Mutational analysis of an antibody Fv against a copper-transporting P-type ATPase

The target is a copper-transporting P-type ATPase, or possibly one domain of it: MYTILMKHIDPVCGMVVKEETAKGTYEYKGTTYYFCSESCLNAFKADPEKYLKEGPMGHMPQEEK

The starting Fv, numbered sequentially along each chain, is: VH: QVQLVQSGAEVKKPGSSVKVSCKASGGSVDSFAVSWVRQAPGQGLEWMGWILSAFDITNYAQKFQGRVIITADESSNTAYMELNSLKSEDTAVYYCAKNIGIYDYSSEEIYATWFDIWGQGTMVTVSS VL: DIVLTQTPLSLPVSLGDQASISCRSSQSLVDSKGRTLLHWYLQKPGQSPKLLIYKVSNRASGVPDRFSGSGSGTDFTLKISRVEAEDLGVYFCSQSLHNTNPTFGAGTKLELK

The predicted pose of the binder on its target:
């Protein structure tokens, strides 16, 4: 667990997020999650179990066109 | 979006080495995992290994263990695959591909998944 | 390694036909969280592979809805409801079950009759 203390995987998009440049955090069931964008943060907050069970979608949630 | 652009085709003699580059744009190479996959002429796809440099993770398929070296250089935003002791059966198109990462909180392990972005491929021909 | 067996290896079609491609795994592709890690790629002539479908049935960005995936456990199917010229090429199934190396099926060549 040496290199993950300051680096995380965004549970929505699957990209590496550094704590110092994360765009948001959210605590769910005792675990703090880090996000690369507000879009990823908002998607996770809306349905955390979707991403924890199904895994990341592989891209940031798209804004409506 | 992330794009991956690979170095040009190479012709090599048996016993030599090749080092293929994979330059990322639209994202940093330390933000995702990079796999290397090859395809011999007229044949299917064969995974060789991957790197997630942000976490110092490198994994190789057992078939290539000892012959392949996968690295990444954040300053040039480029991943590399070096294949040593080349044989004629190593003639193939070599692809780099971006992996999606999953962190499993129960096991505290990081897993690579499917390949969402692929480089254009690099033909390596090994002939005497 | 997990073996993926695709059938058929060659699938001749006319434009507008429905096409169906099978992939069978030597073992279950369901992980401990119930996810099924089976994916599909298309390699058009002269191009690199592109992701079509991930986790059995999820279309990648930009993939038309005439592509659909289904299946469970060890048996999976990719369907194309109406084949277009741009769909021609080789289709590969692939698995990414953790604690194993990723593997690919041998490919199914979708080609004109």
């Amino acid at each position: 667990m040496y290199t993950i203390l300051m680096k995380h995987i965004d549970p929505v998009c699957g990209m590496v997020v550094k704590e110092e440049t994360a765009k948001g955090t959210y605590e769910y069931k005792g675990t703090t999650y880090y996000f690369c964008s507000e879009s990823c943060l908002n998607a996770f907050k809306a349905d955390p179990e979707k991403y924890l069970k199904e895994g990341p979608m592989g891209h940031m949630p798209q804004e409506e066109k | 979006q992330v794009q991956l652009v690979q170095s040009g085709a190479e012709v090599k003699k048996p016993g030599s080495s090749v080092k293929v580059s994979c330059k990322a744009s639209g994202g940093s190479v330390d933000s995702f995992a990079v796999s290397w996959v090859r395809q011999a002429p007229g044949q299917g796809l064969e995974w060789m290994g991957w790197i997630l440099s942000a976490f110092d993770i490198t994994n190789y398929a057992q078939k290539f263990q000892g012959r392949v070296i996968i690295t990444a250089d954040e300053s040039s935003n480029t991943a590399y695959m070096e294949l040593n002791s080349l044989k004629s059966e190593d003639t193939a198109v070599y692809y780099c591909a971006k992996n999606i990462g999953i962190y499993d909180y129960s096991s505290e392990e990081i897993y690579a998944t499917w390949f969402d972005i692929w480089g254009q491929g690099t033909m390596v021909t090994v002939s005497s | 390694d997990i073996v993926l067996t695709q059938t058929p290896l060659s699938l001749p079609v006319s434009l507008g036909d429905q096409a169906s491609i099978s992939c069978r795994s030597s073992q279950s592709l369901v992980d401990s969280k119930g996810r099924t890690l089976l994916h599909w790629y298309l390699q058009k002539p002269g191009q690199s592979p592109k992701l079509l479908i991930y986790k059995v049935s999820n279309r990648a960005s930009g993939v038309p809805d005439r592509f659909s995936g289904s299946g469970s456990g060890t048996d999976f199917t990719l369907k194309i409801s109406r084949v277009e010229a741009e769909d021609l090429g080789v289709y590969f199934c692939s698995q990414s079950l953790h604690n194993t190396n990723p593997t690919f099926g041998a490919g199914t060549k979708l080609e004109l009759k």

All structures and binding effects reported here are computed predictions, and none is a measurement.

1. In CDR-H3, heavy-chain Ile100, which lies against target Pro56 and Gly58, is mutated to Thr, and heavy-chain Gly101, whose backbone hydrogen-bonds to that of target Gly14, to Leu. The mutant is predicted to associate more readily than the starting design and becomes the reference. Both residues keep their contacts, and Leu101 also reaches target Ile9, although heavy-chain Phe55 loses target His8 and Ile9. Either mutation could account for the gain.

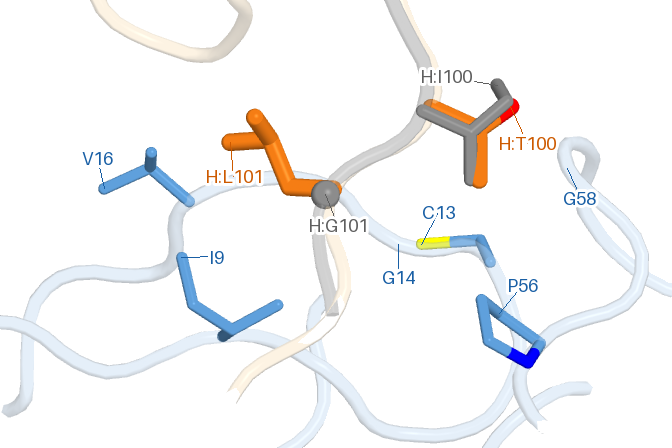
Heavy-chain Ile100 to Thr and Gly101 to Leu near target Ile9, Gly14, Pro56 and Gly58, with old side chains gray, new ones orange and target residues blue. Throughout, dashed lines are the polar contacts of just the one model drawn; only those that persist from model to model count as bonds in the text.

2. Heavy-chain Phe55 in CDR-H2, resting on target Lys7 and Val16, becomes Leu, while light-chain Arg35 in CDR-L1, beside target Glu54, becomes Ser. The model indicates a weaker interface, and the reference stands. Leu55 only grazes target Leu5 and Lys7, and Ser35 has no lasting contact. Both smaller side chains probably fall short, despite new hydrogen bonds elsewhere.

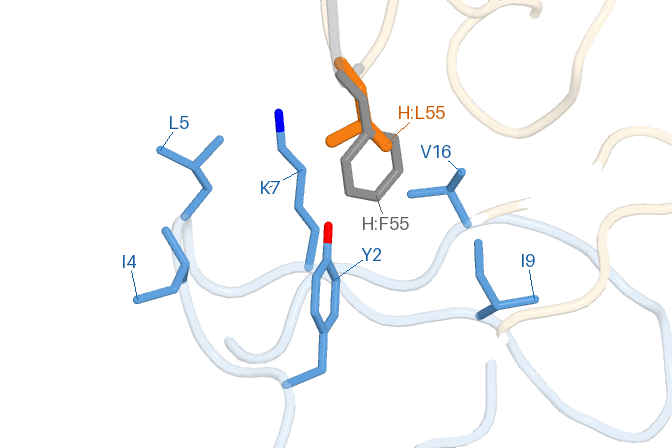
Heavy-chain Phe55 to Leu near target Leu5, Lys7 and Val16.

3. Heavy-chain Leu101, which engages target Ile9 and Gly14, is changed to Asn, and light-chain Ser61 in CDR-L2, which touches target His59 and hydrogen-bonds to target Gln62, to Gly. This mutant is expected to bind about as tightly as the reference, which is retained. Asn101 still meets Ile9 but lacks the backbone bond, and Gly61 merely brushes His59, suggesting that the lost contacts contribute little.

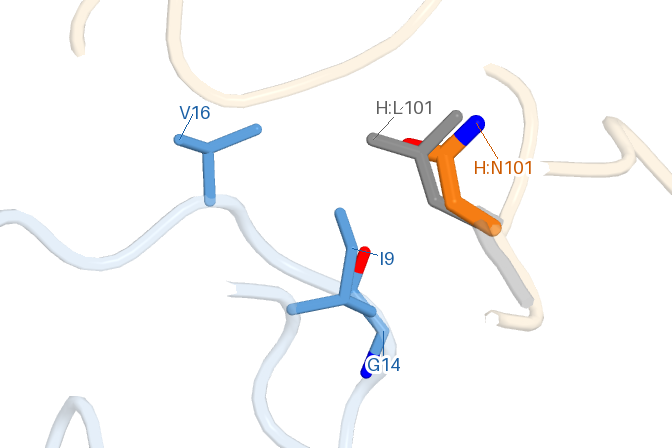
Heavy-chain Leu101 to Asn near target Ile9, Gly14 and Val16.

4. Heavy-chain Tyr105 in CDR-H3, which covers the target strand residues Thr31 and Tyr33, is mutated to Pro. Predicted association is poorer, so Tyr is kept. Proline makes only glancing contact with Tyr33. It probably cannot replace the broad ring, and may also constrain the loop.

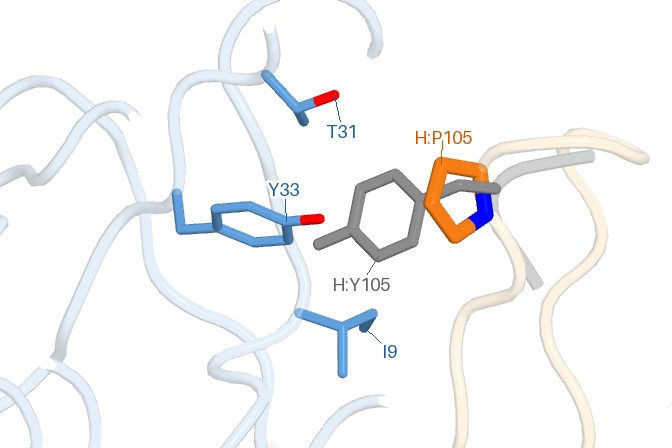
Heavy-chain Tyr105 to Pro near target Thr31 and Tyr33.

5. Heavy-chain Phe32 in CDR-H1, in faint contact with target Met15 and Val16, becomes Tyr, and heavy-chain Lys98 in CDR-H3, which leans on Met15, becomes Arg. Modelling suggests that the pair weakens the interface, and neither is adopted. The contacts are essentially unchanged and do not explain the decline.

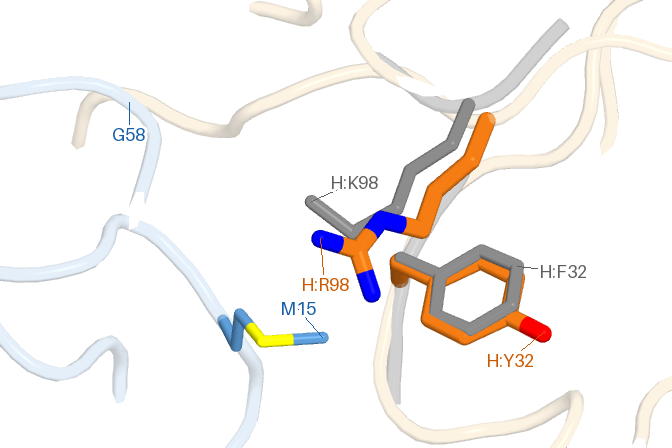
Heavy-chain Phe32 to Tyr and Lys98 to Arg near target Met15 and Gly58.

6. This mutant combines heavy-chain Asp30 to Leu, Ile102 to Lys and Tyr103 to Glu with light-chain Tyr54 to Asp. The original residues respectively form a salt bridge with target Lys18 and touch target Pro56, Ile9 and Met57. Binding is expected to be far weaker, and the reference is unchanged. The model cannot place the mutant reliably. Removing a salt bridge while putting charges against three nonpolar residues is a plausible cause, though no single mutation can be blamed.

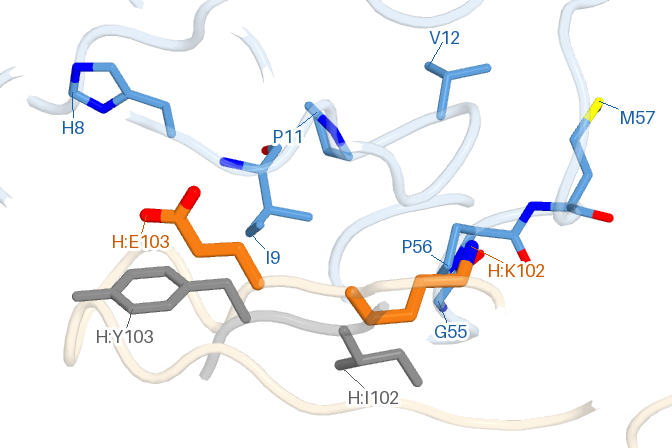
Heavy-chain Tyr103 to Glu and Ile102 to Lys, overlaid on the reference pose near target Ile9, Pro56 and Met57.

7. Heavy-chain Tyr103, lying on target Ile9, is mutated to Phe. The mutant is predicted to associate about as readily as the reference and is not carried forward. The ring still meets Ile9, so the hydroxyl appears dispensable, as does the contact lost between light-chain Ser61 and target His59.

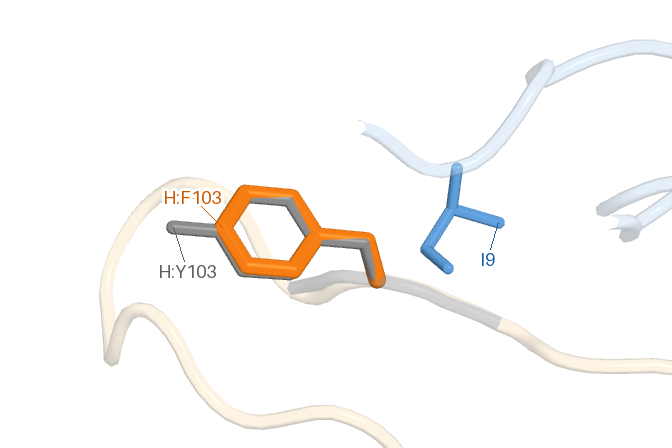
Heavy-chain Tyr103 to Phe beside target Ile9.

8. Heavy-chain Lys98, adjoining target Met15, is changed to Leu. In the model the interface is about as strong as before, and Lys stays. Leu98 makes no persistent contact, implying that the Met15 contact adds little in this background.

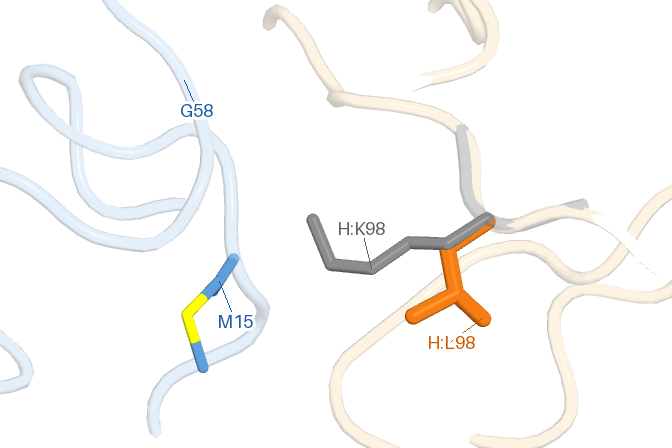
Heavy-chain Lys98 to Leu near target Met15 and Gly58.

9. Heavy-chain Trp114 in CDR-H3, set against target Pro56, becomes Gln. Taken alone, this mutation is predicted to tighten binding, and the mutant becomes the reference. Gln114 hydrogen-bonds to the Pro56 backbone, while heavy-chain Lys98 bonds to the backbone of target Gly58 and heavy-chain Asp116 touches that glycine. Light-chain Lys55 loses its bond to target Glu54 but meets target Gly55. A slimmer, polar side chain probably suits the exposed backbone of this glycine-rich loop.

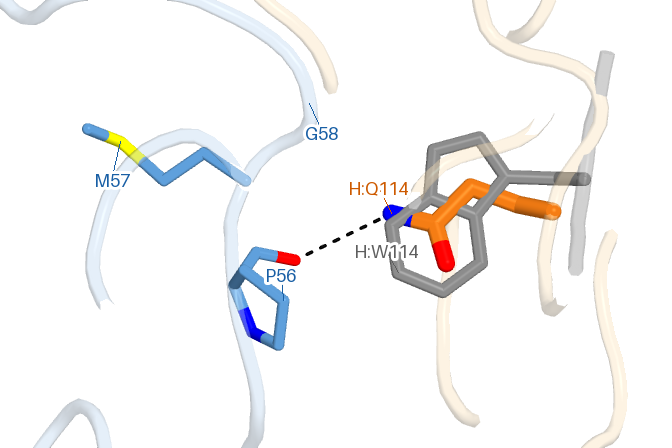
Heavy-chain Trp114 to Gln near target Pro56, Met57 and Gly58.

10. Heavy-chain Thr100, in contact with target Pro56 and Gly58, reverts to Ile. Computed association is less favorable, so Thr is retained. Ile100 touches the same residues, but the backbone bonds made by heavy-chain Lys98 and Gln114 disappear. The larger side chain may hold the target loop away from these partners.

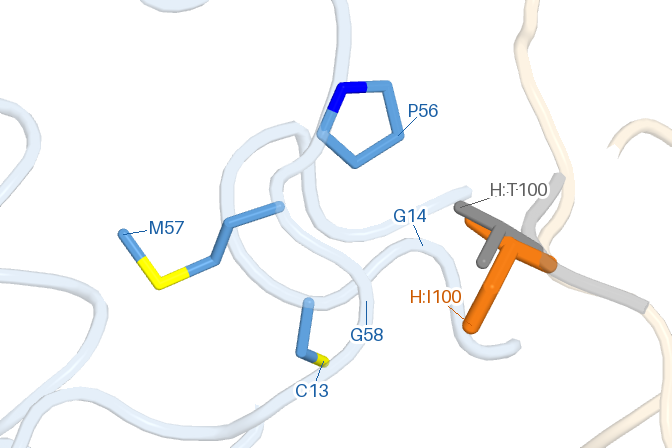
Heavy-chain Thr100 to Ile near target Gly14, Pro56 and Gly58.

11. Light-chain Lys55 in CDR-L2, which touches target Glu54 and Gly55 and hydrogen-bonds to the backbone of target Pro56, is mutated to His. The model indicates a stronger interface, making this the new reference. His55 keeps only the Glu54 contact, so the contacts do not account for the improvement.

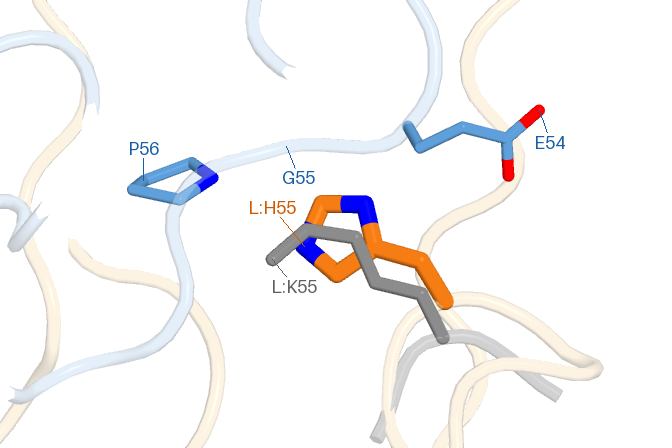
Light-chain Lys55 to His near target Glu54, Gly55 and Pro56.

12. Heavy-chain Phe55, on target Lys7 and Val16, becomes Trp, and heavy-chain Lys98, which touches target Met15 and bonds to the backbone of target Gly58, becomes Asn. The mutant is expected to bind far less tightly and is set aside. Trp55 retains both contacts, whereas Asn98 loses the bond and scarcely reaches Met15. The shorter side chain may be responsible, but the bulk of Trp cannot be excluded.

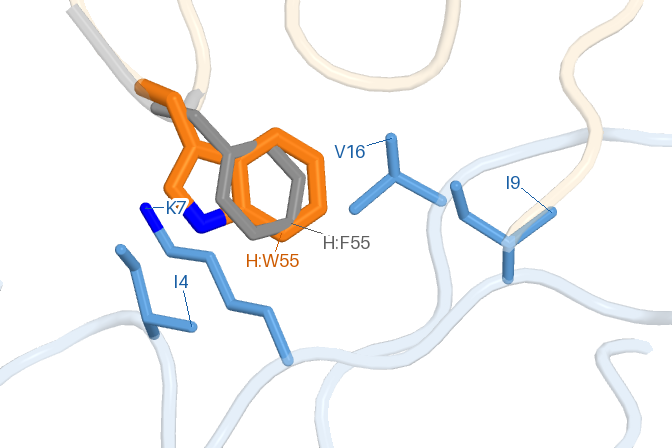
Heavy-chain Phe55 to Trp near target Lys7, Ile9 and Val16.

13. Heavy-chain Phe55, still against target Lys7 and Val16, is changed to Ile. Predicted association falls below that of the reference, which stands. Ile55 holds no stable contact. As with Leu, an aliphatic side chain seems unable to span the surface covered by the phenyl ring.

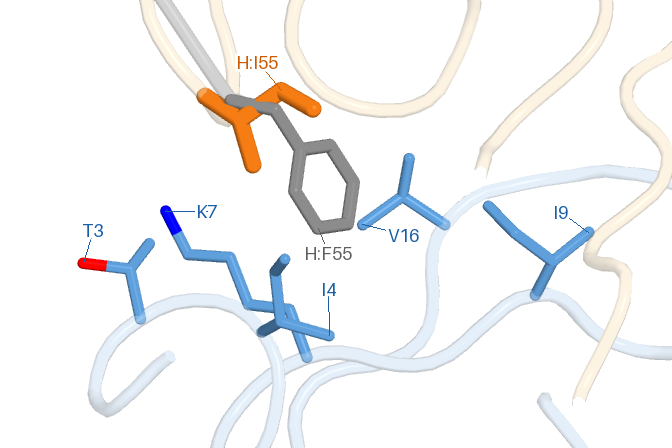
Heavy-chain Phe55 to Ile near target Lys7, Ile9 and Val16.

14. Heavy-chain Ser31 in CDR-H1, which pairs with target Val16 through the backbone, is mutated to Arg. It is accompanied by heavy-chain Ala33 to Gly and, in CDR-L1, light-chain Lys33 to Tyr and Leu37 to Phe, all at positions without regular target contact. The modelled interface strengthens, and all four enter the reference. Arg31 keeps the pairing, adds another hydrogen bond to the Val16 backbone and reaches target Met15 and Cys36. Light-chain Tyr33 settles on the helical target residues Leu52 and Lys53, while Gly33 and Phe37 remain out of contact. The wider footprint probably helps, but individual contributions are unresolved.

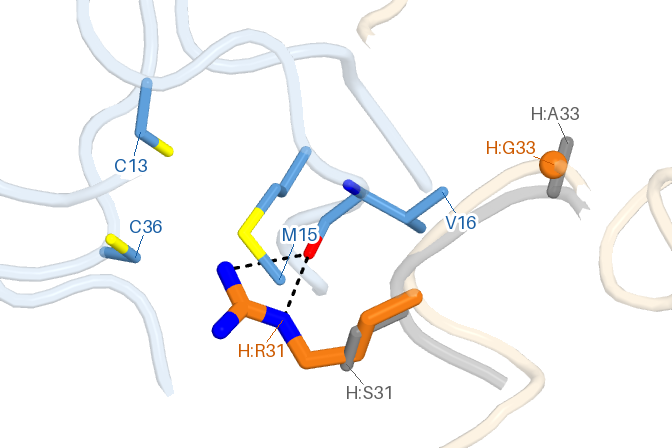
Heavy-chain Ser31 to Arg and Ala33 to Gly near target Met15, Val16 and Cys36.

15. Heavy-chain Tyr103, on target Ile9, becomes Asp, and heavy-chain Gln114, bonded to the backbone of target Pro56, becomes Asn. The mutant is expected to bind less tightly, leaving the reference in place. Asp103 still touches Ile9, but Asn114 loses contact. A charge beside a hydrophobic residue and an amide too short to reach could each contribute.

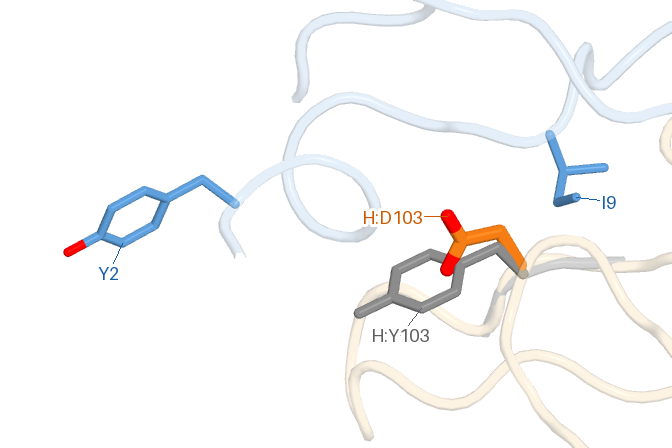
Heavy-chain Tyr103 to Asp near target Tyr2 and Ile9.

16. Heavy-chain Thr100, now touching target Gly14, Pro56 and Gly58, is mutated to Glu. Association is predicted to be far poorer, and Thr is kept. No dependable binding geometry emerges. The space between these target loops probably cannot accommodate a longer, charged side chain, consistent with the milder penalty for Ile.

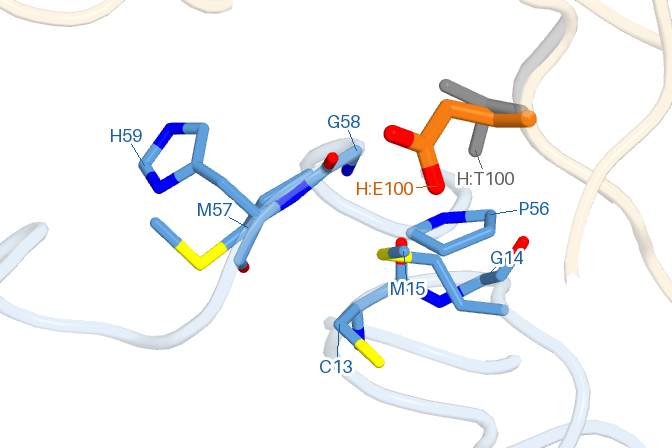
Heavy-chain Thr100 to Glu, overlaid on the reference pose near target Gly14, Pro56 and Gly58.

The best design is mutant 14, which has a confidently modelled interface and is predicted to bind far better than the starting Fv. It carries heavy-chain Arg31, Gly33, Thr100, Leu101 and Gln114, with light-chain Tyr33, Phe37 and His55.

Its sequence is: VH: QVQLVQSGAEVKKPGSSVKVSCKASGGSVDRFGVSWVRQAPGQGLEWMGWILSAFDITNYAQKFQGRVIITADESSNTAYMELNSLKSEDTAVYYCAKNTLIYDYSSEEIYATQFDIWGQGTMVTVSS VL: DIVLTQTPLSLPVSLGDQASISCRSSQSLVDSYGRTFLHWYLQKPGQSPKLLIYHVSNRASGVPDRFSGSGSGTDFTLKISRVEAEDLGVYFCSQSLHNTNPTFGAGTKLELK

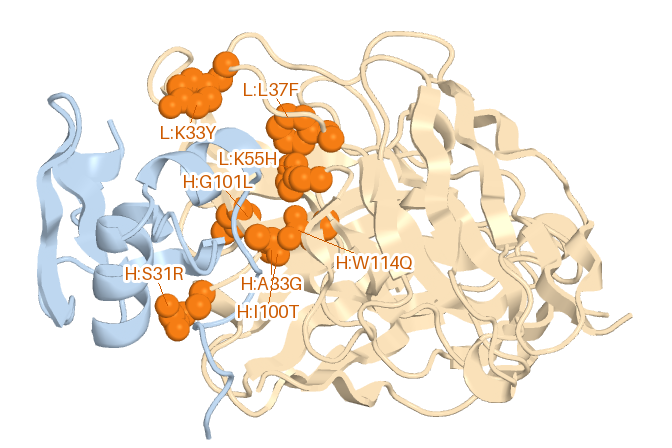
The final complex, with the target pale blue, the Fv pale orange and side chains that differ from the start as orange spheres.

The predictions favor a binder that covers the target's strands with aromatic rings: heavy-chain Phe55 at target Lys7 and Val16, Tyr or Phe at heavy-chain 103 against target Ile9, and heavy-chain Tyr105 over target Thr31 and Tyr33. At the target loop from Gly55 to Gly58, they favor a small, uncharged Thr at heavy-chain 100, a Gln at heavy-chain 114 that reaches the backbone, and His over Lys at light-chain 55. Heavy-chain Arg31 and light-chain Tyr33 extend the interface, though they are supported only as part of a group.

The predictions disfavor aliphatic replacements for heavy-chain Phe55, proline at heavy-chain 105, and greater bulk or negative charge at heavy-chain 100. Combined mutants also caution against placing charges on target Ile9, Pro56 and Met57, or shortening heavy-chain Lys98 and Gln114 once they bond to the target backbone.